Scientist: A glutamate on one of the target's helices reaches out to an arginine of our nanobody binder. The target is a CAP domain-containing protein from Actinomycetes, and both chains are numbered sequentially, without antibody numbering.

Target: MAELVNHARAEAGCPALRIDERLANAAQRHSADMAERNYFSHTSPDGASFVDRARAAGYPRPGGENIAKGQRSAEQVMESWMQSSGHRANILNCRFTALGMGLDTRGWVWTQVFGR

Starting nanobody: QVQLVESGGGSVQPGESLRLSCQASGRDAFMLRMAWYRQAPGKQRELVARINLVGKPIYGDSAWGRFTISRDNTRNTVYLQMTSLNVEDTAVYYCNGLGFSSSSRNGVAEYWGRGTQVTVSS

A model of the two together, with the target as the first chain:
């Protein structure tokens, strides 16, 4: 997944993102929560945002989040996000420096969280 | 899985204009980068123009000042507007694209269209 994100960013002239384990932990927990509690939203039923999740994982400056449901490969997810202008804007934001990814296969729920 | 289909080729007289189109279709049709190449008889294939994901173009020497590349990401389509055509522009024009592919080790693959003939003759 990170390699695909960085291919797209290179074609847009943005610097590559580094994987951050704190963002990955936040992303994975959100994917698991969406599968376990059967919802699909940037906001959990408890009202927590991706900012809250990333900061709870120790990352101080989260910048964006993309979610997807149903795609069975990283390539399919990237294709879907890149065709959506809102999701694409996060991936191509040159001010981001860090990335974390999460996936839960109980619902094929993908989360990516970006950091400054 | 991605098909690139060119259209808009044909025969014209020197000085006239043509607009080529290339549409990507299939499962992974979003293109990270699209380009036009051409090959005249007896010559090597050469870059005409390339356009990146955010619409920034690069032109080959043969196209500079006369051709304009553009893209529509919502339709996965790239265009080449050719003006002031001359007989040296006679060639097969090929669409080229870089897209995501689950069957590639790097997750990206290069795709080529079948080409469209452009003929400039008086």
């Amino acid at each position: 997944m990170a390699e695909l994100v960085n291919h797209a960013r290179a074609e847009a002239g943005c610097p590559a993102l580094r994987i951050d384990e704190r963002l990955a932990n936040a992303a994975q927990r959100h994917s698991a929560d969406m599968a376990e509690r059967n919802y699909f939203s940037h906001t959990s039923p408890d009202g927590a945002s991706f900012v809250d999740r990333a900061r709870a994982a120790g990352y101080p400056r989260p910048g964006g989040e993309n979610i997807a449901k149903g795609q069975r490969s990283a390539e399919q997810v990237m294709e879907s996000w890149m065709q959506s202008s809102g999701h694409r804007a996060n991936i191509l934001n040159c001010r981001f420096t860090a990335l974390g990814m999460g996936l839960d296969t109980r619902g094929w729920v993908w989360t990516q969280v970006f950091g400054r | 899985q991605v098909q690139l289909v060119e259209s808009g080729g044909g025969s014209v007289q020197p000085g006239e204009s043509l607009r080529l189109s290339c549409q990507a279709s299939g499962r992974d049709a979003f293109m990270l980068r699209m380009a036009w190449y051409r090959q005249a008889p007896g010559k090597q294939r050469e870059l005409v123009a390339r356009i990146n994901l955010v619409g920034k173009p690069i032109y080959g020497d043969s196209a500079w000042g006369r051709f304009t590349i553009s893209r529509d990401n919502t339709r996965n389509t790239v265009y080449l507007q050719m003006t002031s055509l001359n007989v040296e522009d006679t060639a097969v024009y090929y669409c080229n694209g870089l897209g995501f592919s689950s069957s590639s080790r790097n997750g990206v693959a290069e795709y080529w269209g079948r080409g469209t003939q452009v003929t400039v003759s008086s």

Colleague: Every structure and outcome here is a computed view of the interface, not a laboratory measurement.

Scientist: Binder Asp28, in CDR1, sits near the like charge of target Glu79. How does Asp28 to Gln rank against the running best, our starting design?

Colleague: The running best is predicted to bind more strongly. The variant has no reliable pose, so removing the charge seems insufficient.

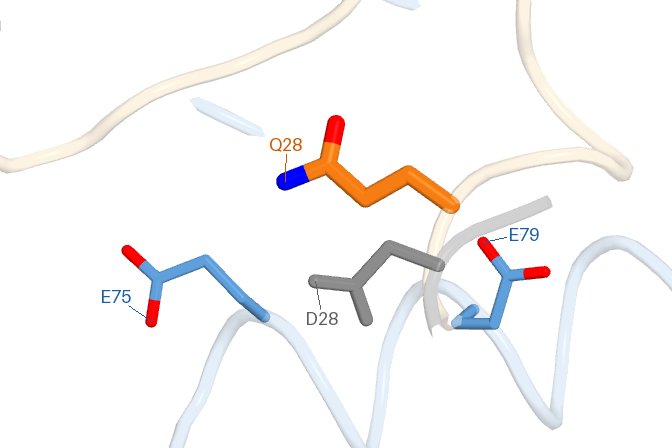
Asp28 to Gln on the earlier pose near target Glu75 and Glu79, with the old side chain gray, the new orange and target residues blue. Each close-up shows one of several predicted models, with close polar atoms joined by dashes; the text counts only contacts that most of the models share.

Scientist: Binder Arg33, in CDR1, packs against target Glu11 and forms that salt bridge. Is Arg33 to Asn deleterious?

Colleague: Yes, in the prediction, and no dependable pose emerges. Short, neutral asparagine presumably cannot replace the charge pairing.

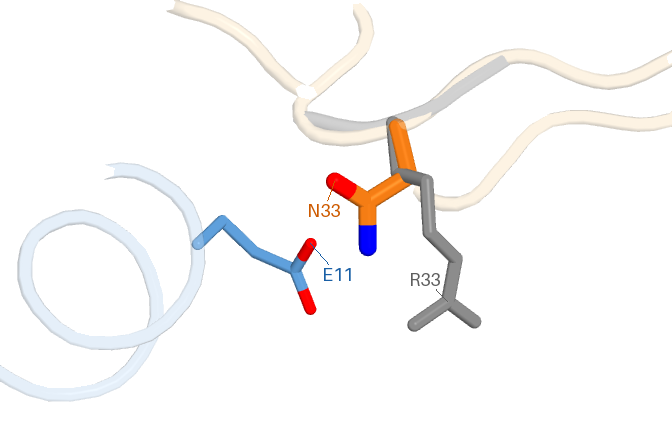
Arg33 to Asn on the earlier pose, with target Glu11.

Scientist: How would binding shift with Asp28 to Phe, at the binder position beside target Glu79?

Colleague: It is predicted to strengthen, making this the running best. The ring lies against target Glu75, Gln76 and Glu79, although binder Ser102 loses its packing on Glu75. The ring probably covers their side-chain carbons without repelling the acids.

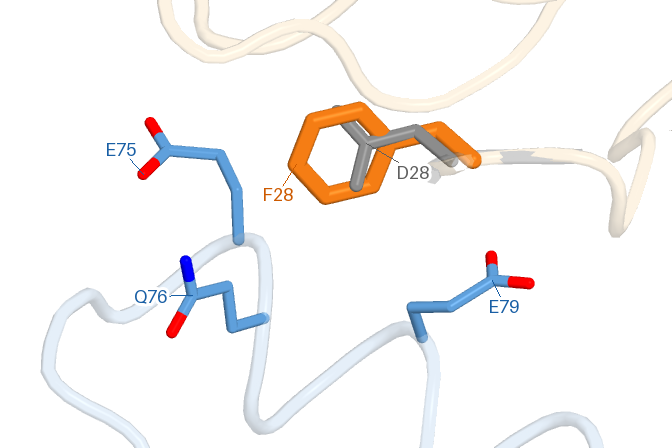
Asp28 to Phe, with target Glu75, Gln76 and Glu79.

Scientist: Binder Val108, in CDR3, rests on target His7. Does the Val108 to Arg variant bind more tightly?

Colleague: No, far less tightly by prediction, with no trustworthy pose. A long, charged side chain may be hard to accommodate there.

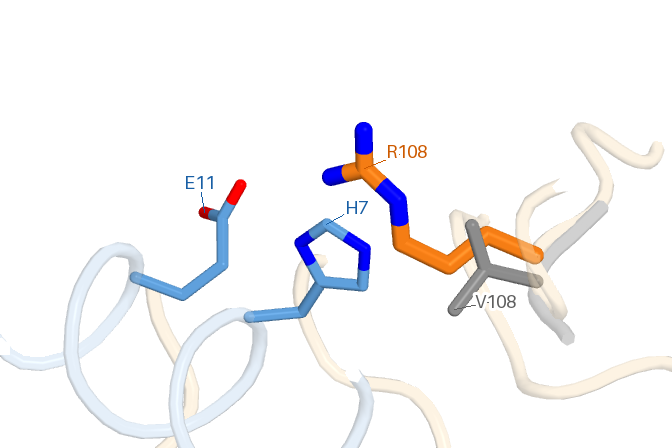
Val108 to Arg, with target His7 and Glu11.

Scientist: Binder Asn106, in CDR3, now only grazes target Glu3, Leu4 and His7. Does Asn106 to Ser strengthen or weaken the complex?

Colleague: Neither, as modelled, so Asn106 stays. Serine brushes Leu4 and His7, suggesting this side chain contributes little.

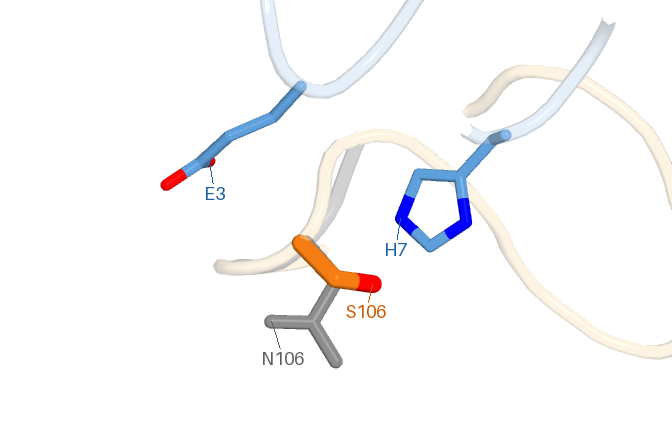
Asn106 to Ser, with target Glu3 and His7.

Scientist: Binder Gly107 next door hardly meets target Leu4 and Glu75. How does Gly107 to Lys rank?

Colleague: The predictions look equivalent, so glycine stays. Lysine packs on Leu4 and forms a salt bridge with Glu75, while the binder's CDR2 contacts shuffle. An exposed ion pair may barely repay the cost of shedding water.

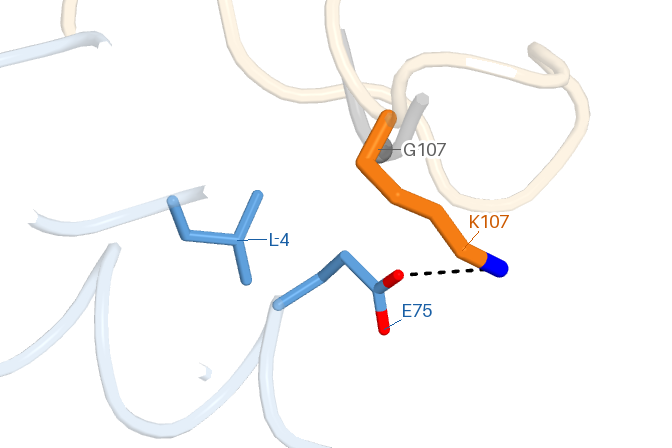
Gly107 to Lys, with target Leu4 and Glu75.

Scientist: Binder Leu98, in CDR3, lies against target Glu11. Is Leu98 to Tyr deleterious?

Colleague: No, it is predicted to be advantageous, and Tyr98 joins the running best. It still packs on Glu11. Binder Leu53 trades target Met82 for Ala12, and binder Asn52 loses its packing on Glu11. The lysine variant shares those shifts, so the contacts leave the gain unexplained.

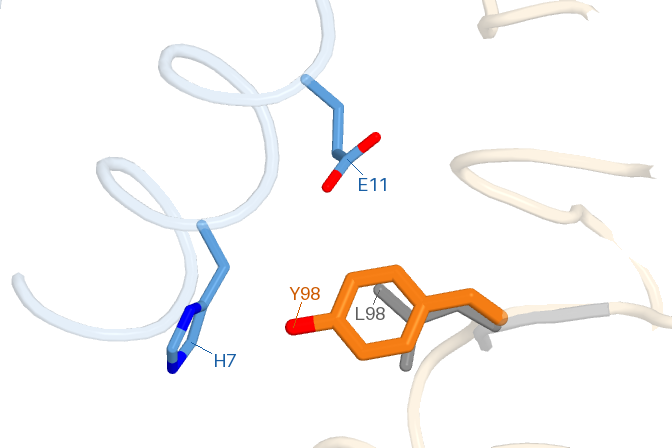
Leu98 to Tyr, with target His7 and Glu11.

Scientist: Binder Phe28 covers target Glu75, Gln76 and Glu79. How would binding shift with Phe28 to Val?

Colleague: It is expected to weaken. Valine keeps both glutamates but misses Gln76. Binder Phe100 gains target Glu75 but loses Glu79 and Met82, and binder Val54 leaves target Ala12. Valine seems too small for this patch.

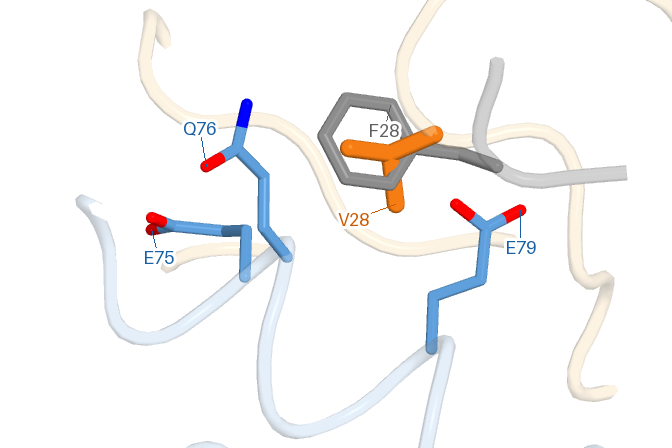
Phe28 to Val, with target Glu75, Gln76 and Glu79.

Scientist: Binder Leu32, in CDR1, sits against target His7, Ala8 and Glu11. Does the Leu32 to Ile variant bind more tightly?

Colleague: No, the prediction is much weaker binding. Isoleucine loses Glu11 and binder Val54 loses target Ala12, though binder Tyr98 gains a hydrogen bond to His7. Branching nearer the backbone probably fits this helix face poorly.

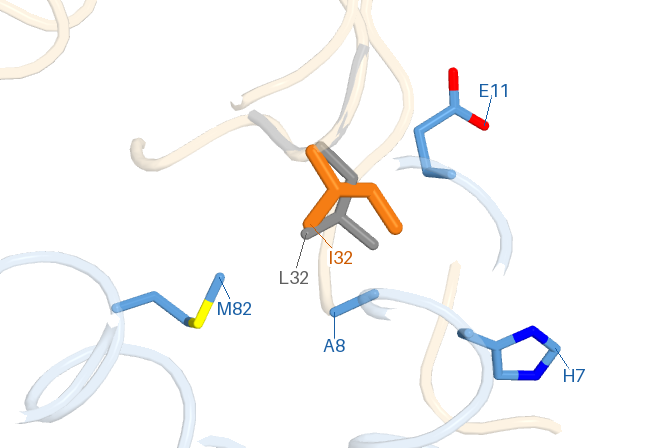
Leu32 to Ile, with target His7, Ala8, Glu11 and Met82.

Scientist: Binder Phe30, in CDR1, packs on target Glu79, Met82, Gln83 and Arg88, and its backbone hydrogen-bonds to Glu79. Does Phe30 to Tyr strengthen or weaken the complex?

Colleague: It weakens the modelled complex. The hydrogen bond survives, but packing on Glu79 and Arg88 goes, as does binder Leu53's contact with target Ala12. The hydroxyl may nudge the ring out of place.

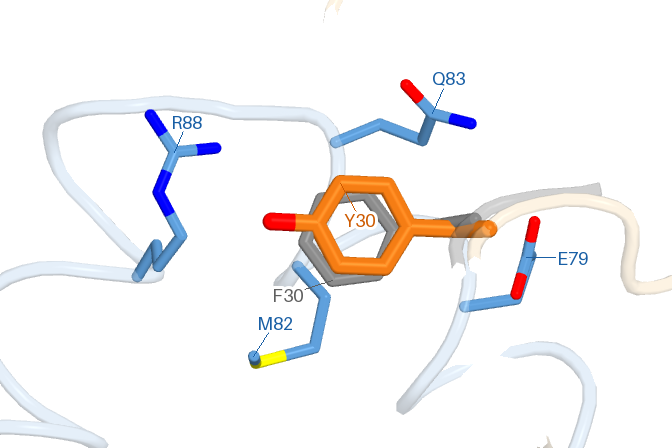
Phe30 to Tyr, with target Glu79, Met82, Gln83 and Arg88.

Scientist: Binder Phe100, in CDR3, nestles among target Leu4, Met78, Glu79 and Met82. How does Phe100 to Lys rank?

Colleague: The running best is predicted to be far stronger, and the variant cannot be placed with confidence. This largely nonpolar spot probably suits a ring better than a charge.

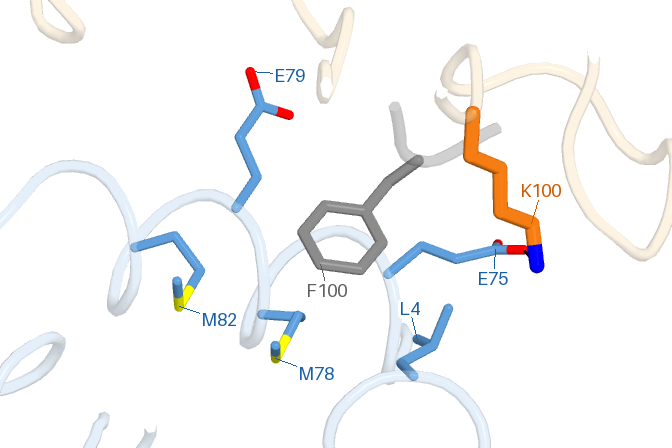
Phe100 to Lys, with target Leu4, Glu75, Met78, Glu79 and Met82.

Scientist: Back at binder Phe28, over target Glu75, Gln76 and Glu79, is Phe28 to His deleterious?

Colleague: Yes, severely so in the prediction, which offers no reliable pose. Taken with the earlier substitutions here, that suggests a need for broad nonpolar surface, which histidine's polar ring lacks.

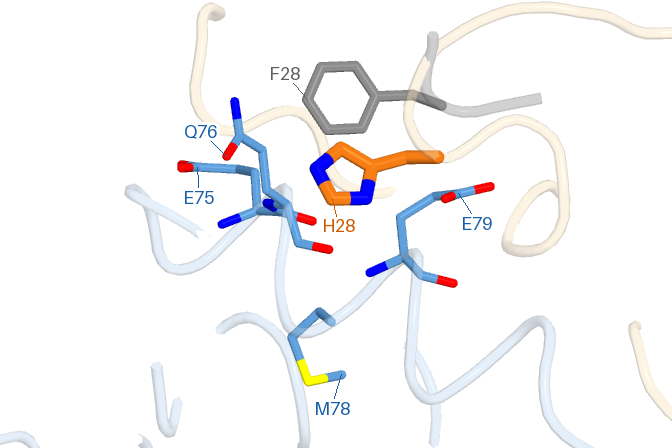
Phe28 to His on the earlier pose, with target Glu75, Gln76, Met78 and Glu79.

Scientist: Binder Ser102, in CDR3, just skims target Glu75. How would binding shift with Ser102 to Leu?

Colleague: It is expected to weaken, even though leucine packs on Glu75. Perhaps a greasy group keeps water from the carboxylate here.

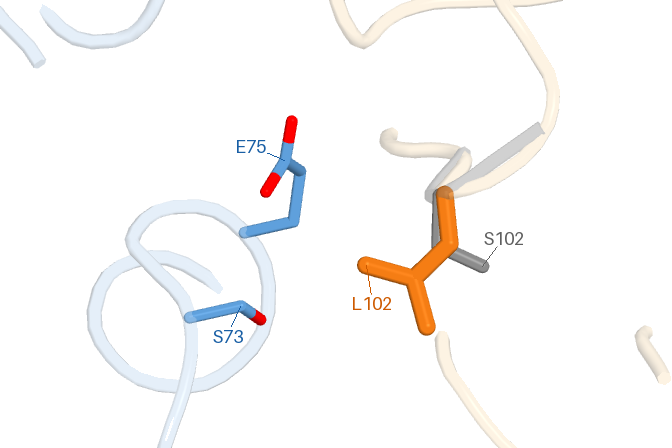
Ser102 to Leu, with target Ser73 and Glu75.

Scientist: Binder Val108 still leans on target His7. Does the Val108 to Met variant bind more tightly?

Colleague: No, about as tightly by prediction, so valine stays. Methionine keeps the His7 contact, while binder Tyr98 loses target Glu11. Since length is tolerated, arginine's trouble may be its charge.

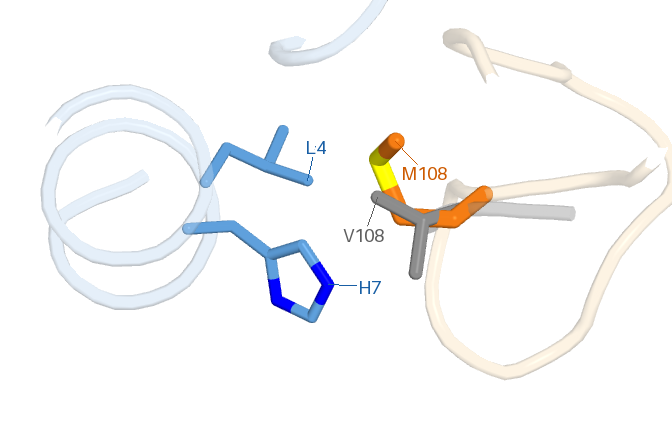
Val108 to Met, with target Leu4 and His7.

Scientist: Does Phe100 to Tyr, at the binder's ring among target Leu4, Met78, Glu79 and Met82, strengthen or weaken the complex?

Colleague: It strengthens the predicted complex and becomes the running best. Tyrosine gives up Met82 but keeps the other packing and hydrogen-bonds to the backbone of Leu4. That partner for the hydroxyl likely explains the gain.

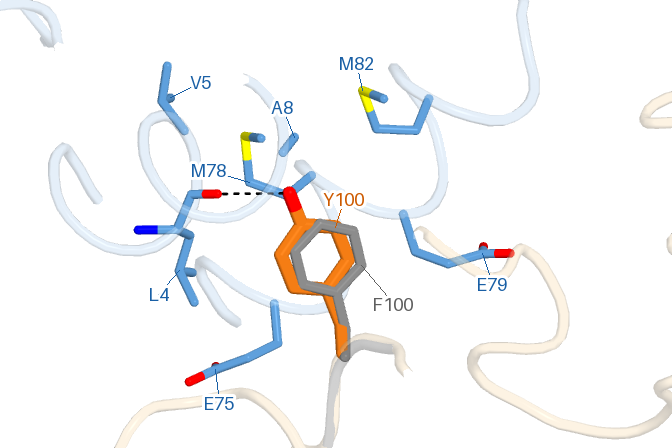
Phe100 to Tyr, with target Leu4, Val5, Ala8, Glu75, Met78, Glu79 and Met82.

Scientist: Binder Leu53, in CDR2, touches target Glu11, Ala12 and Leu92. How does Leu53 to Tyr rank?

Colleague: The running best is much stronger, as modelled. Tyrosine loses Glu11 and makes a backbone-to-backbone hydrogen bond with Ala12, and the whole pose shifts. Despite some new packing, binder Phe28 leaves target Glu75 and Gln76, and binder Phe30 loses its hydrogen bond to target Glu79. The larger ring probably levers the nanobody aside.

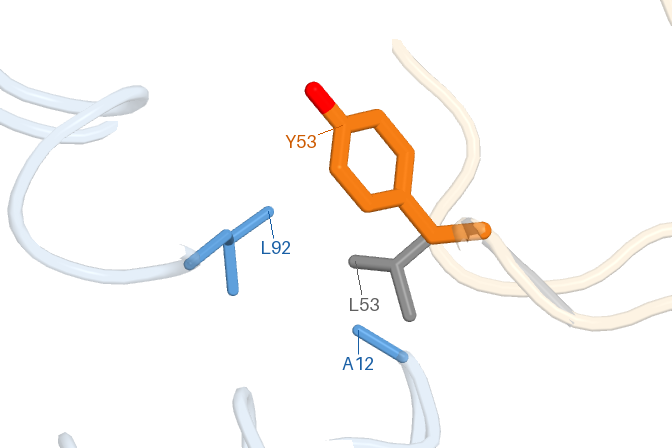
Leu53 to Tyr, with the old binder laid onto the new pose beside target Ala12 and Leu92.

Scientist: The backbone of binder Asn106 now hydrogen-bonds to target His7. Is Asn106 to Arg deleterious?

Colleague: No, it is predicted to be neutral, and Asn106 stays. Arginine loses that bond and merely brushes target Glu3, Leu4 and His7, so the position again looks peripheral.

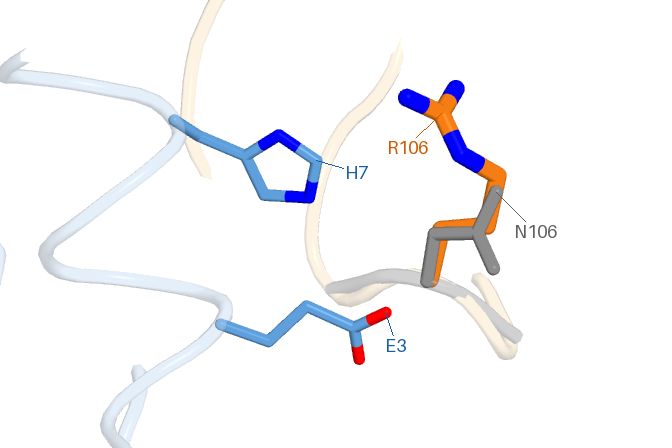
Asn106 to Arg, with target Glu3 and His7.

Scientist: Binder Ser102 remains in faint contact with target Glu75. How would binding shift with Ser102 to Pro?

Colleague: It is predicted to weaken. Proline packs on Glu75, but binder Phe30 loses packing on target Glu79, and the binder's framework residues Asn73 and Asn76 lose their hydrogen bonds to target Gln83. Like leucine, proline puts nonpolar surface against the acid, and it may also constrain the loop.

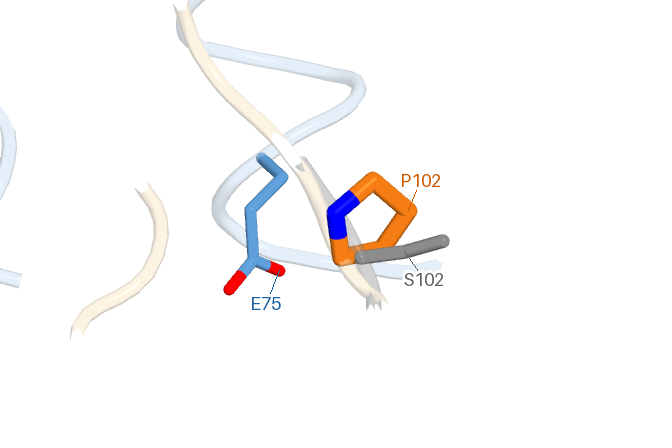
Ser102 to Pro, with target Glu75.

Scientist: Which design is best overall?

Colleague: The one carrying Asp28 to Phe, Leu98 to Tyr and Phe100 to Tyr. It is predicted to bind far better than the start, with a confidently modelled interface.

Its sequence: QVQLVESGGGSVQPGESLRLSCQASGRFAFMLRMAWYRQAPGKQRELVARINLVGKPIYGDSAWGRFTISRDNTRNTVYLQMTSLNVEDTAVYYCNGYGYSSSSRNGVAEYWGRGTQVTVSS

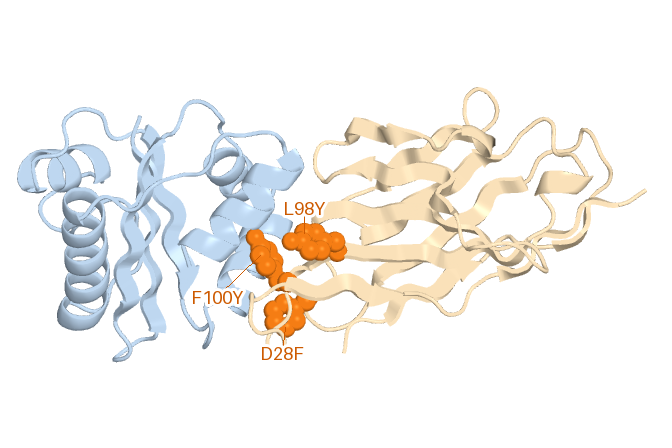
The final complex, target pale blue and binder pale orange, with the side chains that differ from the start as orange spheres.

Scientist: What does this target want from a binder?

Colleague: The predictions favor aromatic rings on its helices: the binder's Phe28 over target Glu75, Gln76 and Glu79, its Phe30 against target Met82 and Gln83, and its Tyr100 bonding to the backbone of target Leu4. Around target Glu11, they favor the binder's Arg33 for the salt bridge, Tyr98 alongside, and leucine's shape at 32 and 53.

Binder positions 106 and 107 tolerate the substitutions tried, while 108 accepts valine or methionine. The predictions argue against small or polar side chains at 28, positive charge at 100 or 108, isoleucine at 32, tyrosine at 30 or 53, and nonpolar replacements for Ser102.